Shaping a minibinder against TsaC

The surface this binder covers is an exposed strand of the target, a neighbouring helix and the first few residues of the chain, which together form a hydrophobic patch bordered by charges. The target is the tRNA A37 threonylcarbamoyladenosine synthetase subunit TsaC/SUA5/YrdC from Hydrogenimonas. All structures and changes in binding described here are computed, and none has been checked by experiment.

The target sequence: MRGDWVYLTQTDTTVGFLSQSQDKLCTVKGRPSNKPFLKAISRFENLHSVGRVPRRFRSYLRRSKKSSFILPNGQSFRKVSGSHKRFIEQFGWMYTTSANKHGAKFDEEFAKSVCDVMVESDKKLFESEPSSIWRLYKSRKVRIR

The starting binder, 63 residues long: MKKKKRKLKRVLVLQIKVLGFRFTIPPKENTLAELLKIEKELYEEFKGFKNKIKIFEEDLYVN

The predicted pose of the binder on its target:
């Protein structure tokens, strides 16, 4: 399974486009991006591919669930769970974004026409409440949402 | 409502079931040679897991 393919899958939140290629995700979404997408990770150890974790928050992040975080370098990440974790484990991490053209609602035909691989699970995932988003600094954290 | 669909062509599709997922490479002008190369790569990657790989034709529709 190639990390630079664009995968269309149900995530632990919504239907998403996933890839290790930021450029391909920007292309399929139809947007220029100077801001990277959220990185989905399967395990805490995958954070070495995201950025430096402030020492104060290492145990907190290892235990965290259902939250997204912005590291001091500006990269956001989310540690995923369930069947979506099993998918991400094949890569360690992936950029993730909603499976829609920038500024548009989800369109299944569009999403299928631009992805390289469709991914279906035996288990259906439920839509969950939006996760909390926290910005991390060296010694404090700030809730963004 | 979309306009009446019409058949554009028959296309080749590769599908692998593995690890509790079904991965489908969508119909996009893929040649049999391209899909056979991908099939070989997937076979080598997943030969240690219970898996099922197949290539088949499907109708592609537009508009």
């Amino acid at each position: 399974m190639r990390g630079d393919w664009v995968y269309l899958t149900q995530t632990d939140t919504t239907v998403g486009f996933l890839s290790q290629s930021q450029d391909k995700l920007c292309t399929v979404k139809g947007r220029p991006s100077n801001k990277p997408f959220l990185k989905a990770i399967s395990r805490f150890e995958n954070l070495h591919s995201v950025g430096r974790v402030p020492r104060r928050f290492r145990s907190y992040l290892r235990r965290s669930k259902k939250s997204s975080f912005i590291l001091p370098n500006g990269q956001s990440f989310r540690k995923v769970s369930g069947s979506h974790k099993r998918f991400i484990e094949q890569f360690g991490w992936m950029y993730t974004t909603s499976a829609n053209k920038h500024g548009a609602k989800f369109d299944e035909e569009f999403a299928k026409s631009v992805c390289d691989v469709m991914v279906e699970s035996d288990k259906k995932l439920f839509e969950s409440e939006p996760s909390s988003i926290w910005r991390l600094y060296k010694s404090r954290k700030v809730r963004i949402r | 409502m979309k306009k009446k669909k019409r058949k554009l062509k028959r296309v080749l599709v590769l599908q692998i079931k593995v690890l509790g997922f079904r991965f489908t490479i969508p119909p996009k002008e893929n040649t049999l040679a391209e899909l056979l190369k991908i099939e070989k790569e997937l076979y080598e990657e997943f030969k240690g897991f219970k898996n099922k790989i197949k290539i088949f034709e499907e109708d592609l529709y537009v508009n």

The binder lays its second strand along the target's strand, with the backbones of Gly20, Arg22 and Thr24 hydrogen-bonded to those of target Asp122, Glu120 and Met118. Binder Phe21, Phe23 and Ile25 face the hydrophobic patch, and the binder's helix covers target Met1, Arg2 and Trp5. Each step mutates the baseline, meaning the best design so far. Residues belong to the binder unless marked as the target's.

What happens on changing Phe23 to Tyr, Lys28 to Glu and Glu45 to Gln? Predicted binding is much weaker. Tyr23 keeps the old ring's hydrophobic partners and adds a hydrogen bond to target Gln90, but the binder shifts. In the loop after the strand, Glu28 loses the lysine's salt bridge to target Asp116 and its hydrogen bond to target Cys115, while Gln45 and Phe46 in the helix let go of target Met1. Any of the three mutations could contribute.

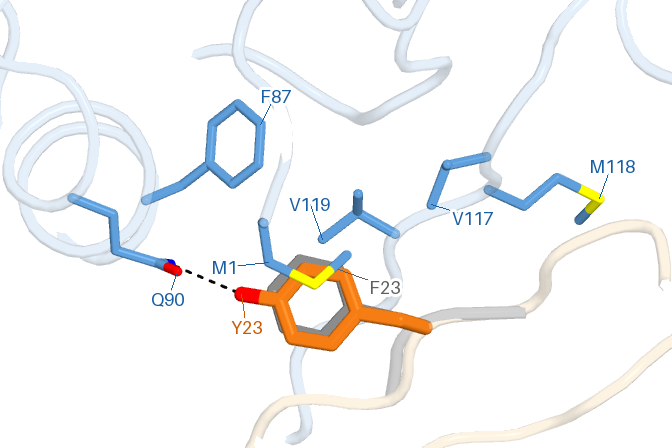
Phe23 to Tyr, with the old side chain in gray, the new one in orange and target residues, including Met1, Phe87 and Gln90, in blue. Dashes in these pictures mark polar contacts in a single prediction; the text counts only contacts that most of the models share.

How does the design fare with Arg22 to Glu, Ile25 to Val and Lys28 to Arg? Predicted affinity falls. Glu22 keeps the backbone pairing but puts a negative charge beside target Glu120, where there was a salt bridge. The shorter Val25 no longer reaches target Trp5, and Arg28 holds the backbone of target Cys115 without bridging to target Asp116. Packing and charge pairing are lost together, so their costs cannot be separated.

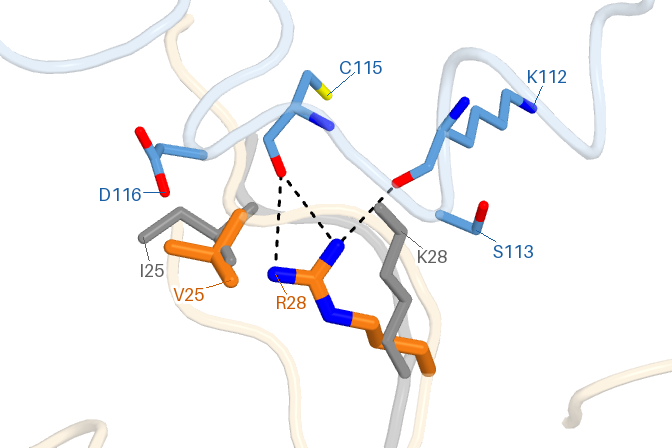
Lys28 to Arg and Ile25 to Val near target Cys115 and Asp116, with the old binder laid onto the new pose.

What about Pro26 to Gln with Phe46 to His? Predicted binding is about the same, and the baseline stays. Unlike proline, Gln26 has a backbone NH to donate, and it pairs with the backbone of target Asp116 while also hydrogen-bonding to target Lys112 and Cys115. However, His46 only grazes target Met1, and Lys28 loses its salt bridge. The gains and losses may cancel.

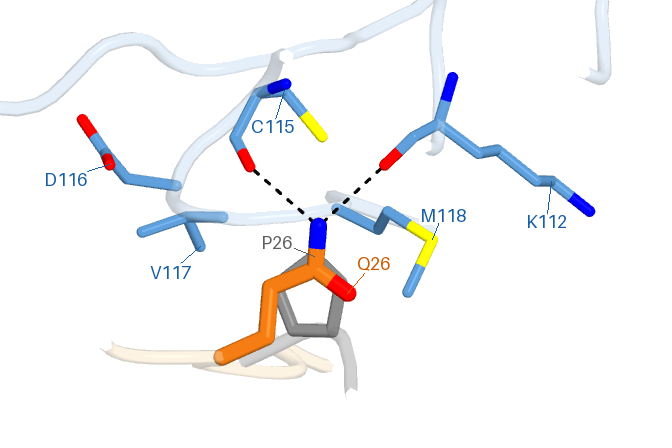
Pro26 to Gln beside target Lys112, Cys115 and Asp116.

What follows from Arg22 to Glu, Ile25 to Glu and Leu42 to Val? Predicted affinity falls sharply, and no reliable bound arrangement emerges. In the baseline, these positions meet target Glu120, Trp5 and Met1, respectively. Putting a charge in place of hydrophobic Ile25 is a plausible cause, but there are no new contacts to check this against.

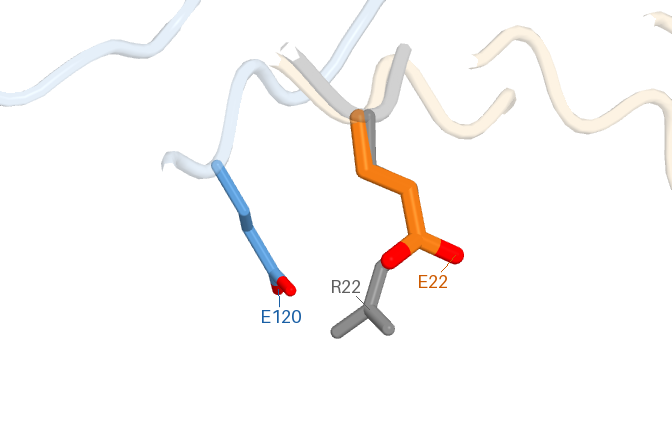
Arg22 to Glu, shown with target Glu120.

Suppose the mutations are Phe21 to Tyr and Ile25 to Tyr: which way does the prediction move? Modelled binding is weaker. Tyr21 hydrogen-bonds to the backbone of target Ser83 but gives up packing against that residue and target Arg86. Tyr25 stays on target Trp5 and also reaches target Val117. One or both sites may be poorly suited to a larger, more polar side chain, despite the new contacts.

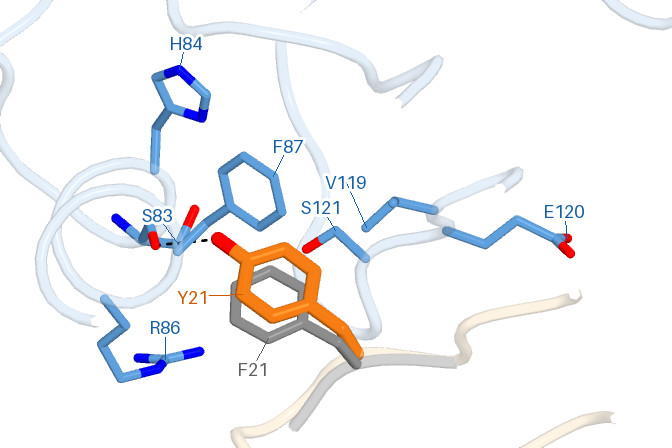
Phe21 to Tyr among target Ser83, Arg86, Phe87, Val119 and Ser121.

What does Arg22 to Glu do alongside Glu45 to Pro? Predicted affinity holds roughly level, so neither is kept. Glu22 again faces the like charge of target Glu120 with its backbone bond intact. Pro45 rests against target Met1 instead of hydrogen-bonding to it, and the helix gains contact with target Trp5 as the loops lose contacts with target Gln90 and Asp116. The salt bridge at position 22 appears dispensable, at least in this company.

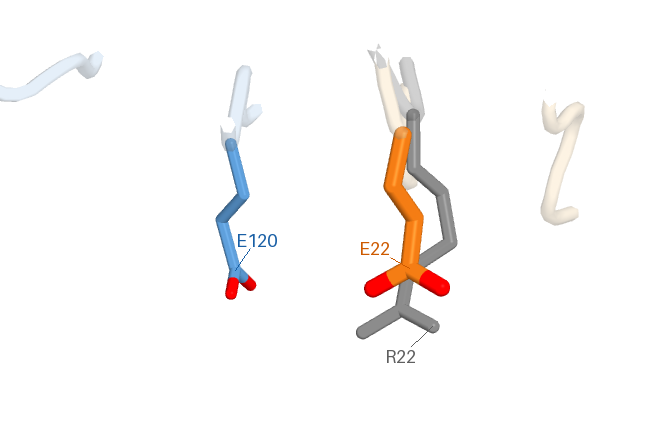
Arg22 to Glu opposite target Glu120.

And if the step changes Arg22 to Lys and Phe46 to Ala? Binding is predicted to be far weaker. Lys22 reproduces the arginine's interactions with target Glu120, salt bridge included, whereas Ala46 loses the ring's contact with target Met1. The missing ring is the likelier cause, since aromatic faces pack well against methionine, although the mutation is not tested alone.

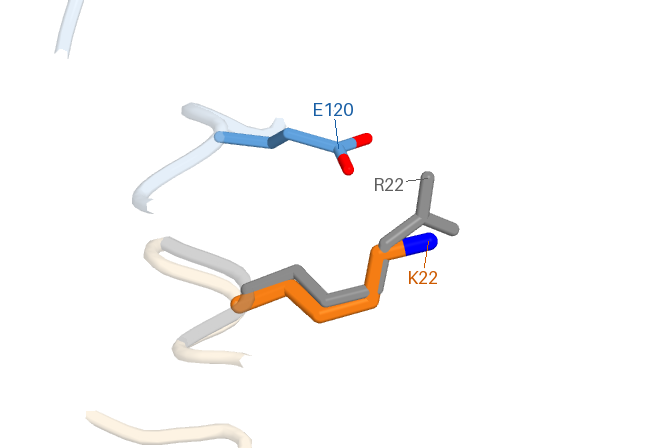
Arg22 to Lys next to target Glu120.

Where do Phe21 to Ile and Arg22 to Tyr lead? They bring a large fall in predicted affinity. Ile21 still meets target Arg86 and Phe87 but loses target Ser83, Val119 and Ser121. Tyr22 keeps the backbone bond and packing with target Glu120, without the charge pair, and Lys17 gains a salt bridge to target Asp122. Isoleucine branches right beside the backbone, which may be an awkward shape for the site at position 21.

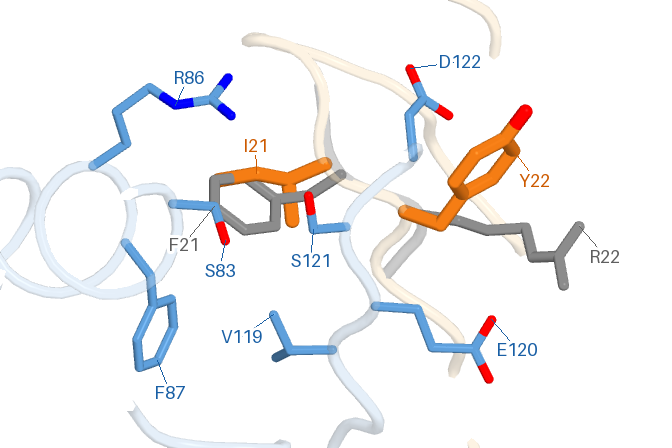
Phe21 to Ile and Arg22 to Tyr, with target Arg86, Phe87, Val119 and Glu120.

What comes of Phe23 to Gly with Phe46 to Arg? Predicted binding is much weaker, and the binder cannot be placed with confidence. Both rings lie against target Met1 in the baseline, and Phe23 also meets target Phe87, Val117 and Val119. Glycine offers no side chain and favors strands poorly, while arginine brings a charge, so the pair probably dismantles this hydrophobic cluster.

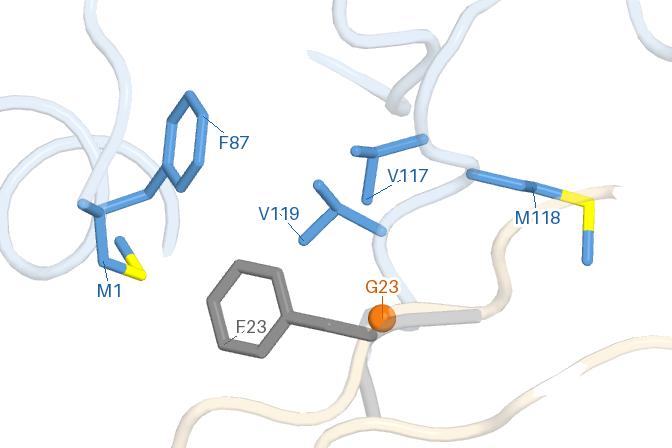
Phe23 to Gly, shown with target Met1, Phe87, Val117 and Val119.

How do Lys2 to Leu and Phe21 to Leu compare with the baseline? Predicted affinity is essentially unchanged, and they are not carried forward. Position 2 has no lasting contact with the target in either form. Leu21 touches less than the ring did but holds target Phe87 and Ser121. Leucine branches farther from the backbone than isoleucine, which may let it stand in for phenylalanine here.

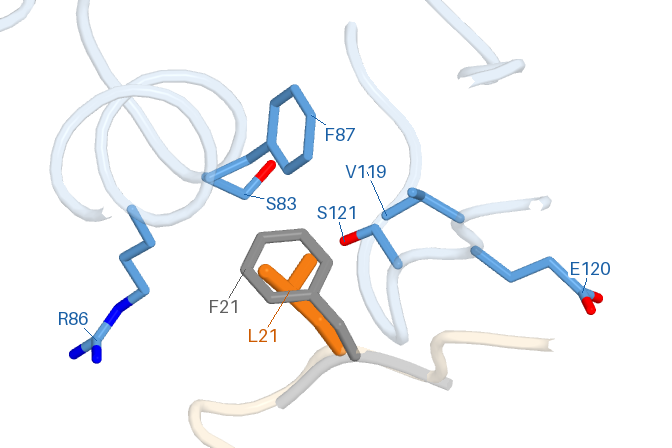
Phe21 to Leu near target Phe87, Val119 and Ser121.

What is the effect of Arg22 to Ile with Leu42 to Ala? Predicted binding hardly moves, leaving the baseline in place. Ile22 retains only the backbone bond to target Glu120, and Ala42 no longer reaches target Met1. This suggests that neither original side chain is essential, even though both touch the target.

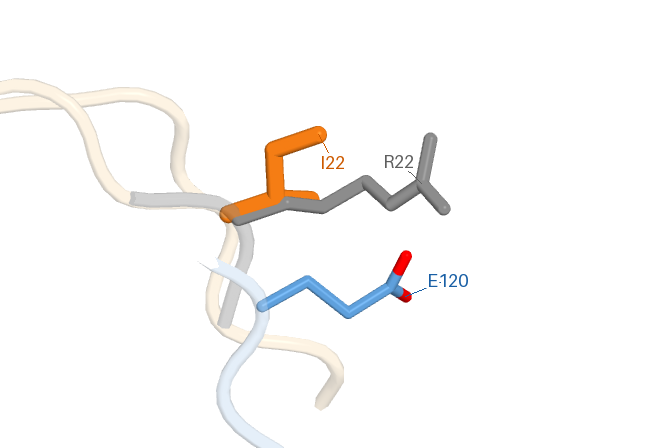
Arg22 to Ile across from target Glu120.

What happens with Gly20 to Leu, Phe23 to Ile and Phe46 to Leu? Predicted affinity falls steeply. Leu20 leans on target Arg86 but loses the backbone bond to target Asp122, perhaps because that loop needs glycine's flexibility. Ile23 keeps target Met1 and Val117 while losing target Phe87 and Val119, Leu46 comes away from target Met1, and the Lys28 salt bridge disappears. The losses are too widespread to assign to one mutation.

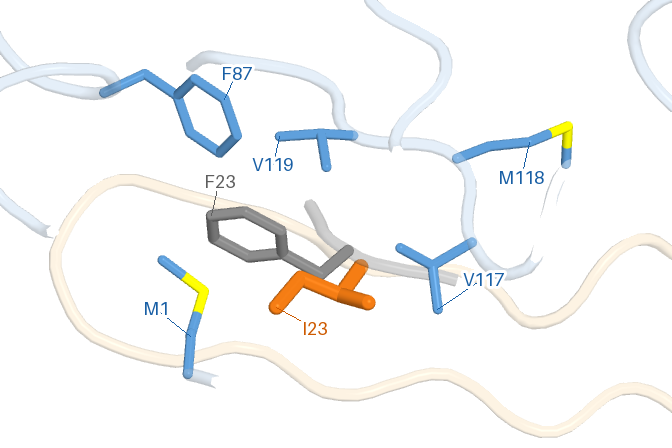
Phe23 to Ile among target Met1, Phe87, Val117 and Val119.

How about Arg6 to Tyr, Glu45 to Gln and Phe46 to Tyr? Predicted binding is stronger, and all three enter the baseline. Tyr46 keeps a ring on target Met1 and adds a hydrogen bond to target Gln90, while Gln45 preserves the bond to the backbone of target Met1. Position 6, in the first strand, makes no stable target contact before or after. The added hydrogen bond is a tempting explanation, but this step does not isolate it.

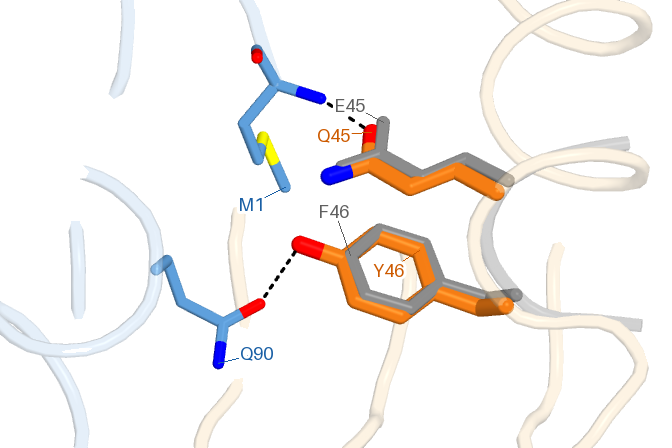
Phe46 to Tyr and Glu45 to Gln beside target Met1 and Gln90.

What do Ile16 to Val and Lys28 to Ile do to this baseline? Predicted binding becomes far weaker. Val16, in the first strand, settles against target Met1, which the isoleucine only brushed. Ile28 cannot make the lysine's hydrogen bond to the backbone of target Cys115 and merely skims target Ser113. A hydrophobic side chain may suit this polar edge poorly, but the contacts do not explain so large a fall.

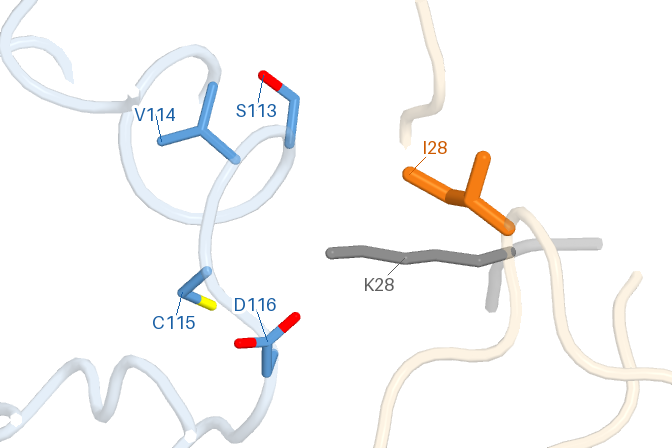
Lys28 to Ile near target Ser113, Cys115 and Asp116.

What results from Leu19 to Ala, Phe21 to Val and Thr24 to Phe? Predicted affinity falls a long way, with no dependable model of the complex. In the baseline, Leu19 contacts target Arg86 and Gln90, Phe21 spans the target's helix and strand, and Thr24 pairs with target Met118. Shrinking two hydrophobic side chains while enlarging a strand residue could spoil the fit in several ways.

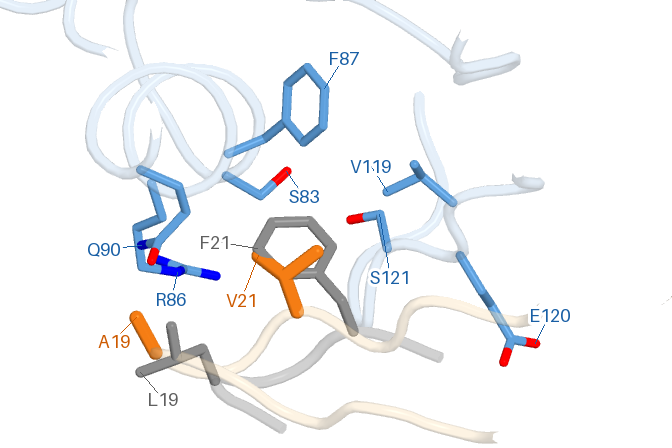
Phe21 to Val and Leu19 to Ala, shown with target Arg86, Phe87, Gln90 and Val119.

Which way do Val11 to Lys and Pro26 to Arg move the design? Predicted affinity rises, and both join the baseline. Arg26 replaces the proline's packing on target Asp116 with a backbone hydrogen bond, extending the strand pairing, while position 11 stays clear of the target. Ile25 gains target Val117, and Glu34 forms a salt bridge with target Arg2, although Lys37 brings a like charge close to it. Thr24 loses its packing on target Met118, and Lys28 its bond to target Cys115. The longer pairing may help, but Gln26 makes the same bond in an earlier step with no net gain, so it is unlikely to be the whole story.

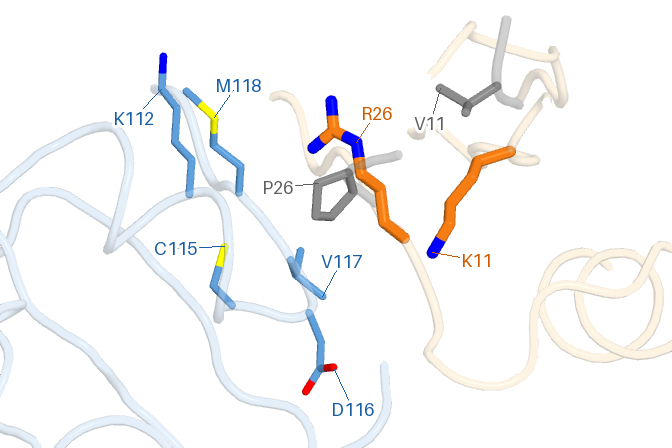
Pro26 to Arg and Val11 to Lys, with target Cys115, Asp116 and Val117.

What if the mutations are Phe23 to Leu and Tyr46 to Phe? Predicted binding stays about the same, and neither is adopted. Leu23 loses target Phe87 but holds target Met1, Val117 and Val119. Phe46 lies against target Met1 and Gln90 without the hydrogen bond, and Gln45 loses its packing on target Met1. Leucine thus seems acceptable at position 23, and the ring at 46 may matter more than its hydroxyl.

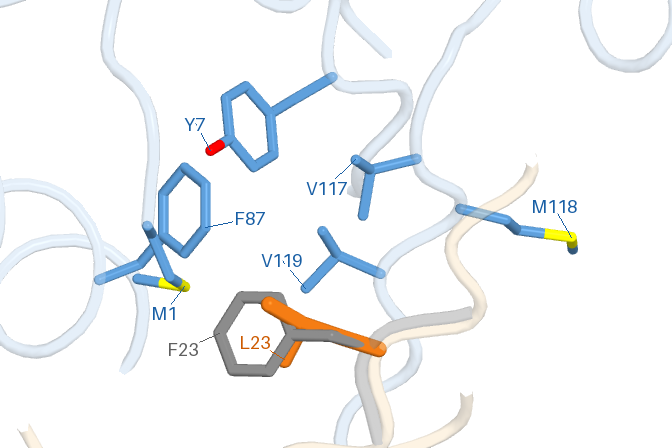
Phe23 to Leu among target Met1, Phe87, Val117 and Val119.

The best design overall carries Arg6 to Tyr, Val11 to Lys, Pro26 to Arg, Glu45 to Gln and Phe46 to Tyr. It is predicted to bind more strongly than the starting design, through a confidently modelled interface.

Its sequence: MKKKKYKLKRKLVLQIKVLGFRFTIRPKENTLAELLKIEKELYEQYKGFKNKIKIFEEDLYVN

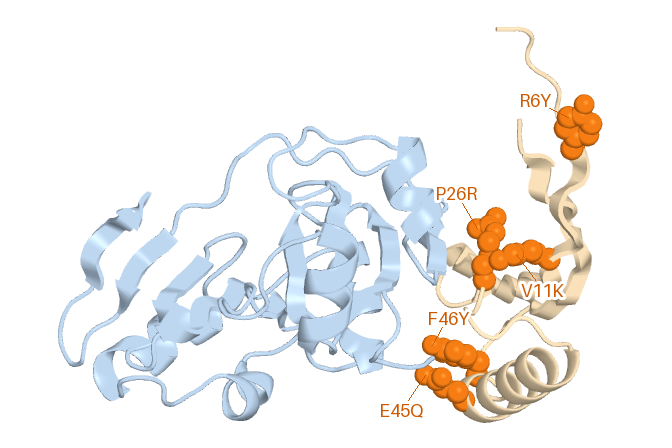
The whole final complex, with the target in pale blue, the binder in pale orange and the side chains that differ from the start as orange spheres.

Against this target, the predictions favor a binder strand whose backbone pairs with target Asp122, Glu120, Met118 and Asp116 through positions 20, 22, 24 and 26. The side chain at 22 can vary, since designs without its salt bridge can hold level. Between these positions, they favor hydrophobic residues: phenylalanine or leucine at 21 against target Phe87 and Ser121, the same choice at 23 against target Met1, Val117 and Val119, and isoleucine at 25 against target Trp5. In the helix, they favor an aromatic ring at 46 beside target Met1 and Gln90, with tyrosine in the best design.

The choices to avoid are less certain, because every mutation comes with others. Weaker predicted binding accompanies isoleucine, valine or tyrosine at 21; glycine, isoleucine or tyrosine at 23; alanine, leucine or arginine at 46; and every replacement tried for Gly20, Ile25 or Lys28. The predictions favor keeping those three residues and a snug hydrophobic centre, with new polar contacts placed around its rim.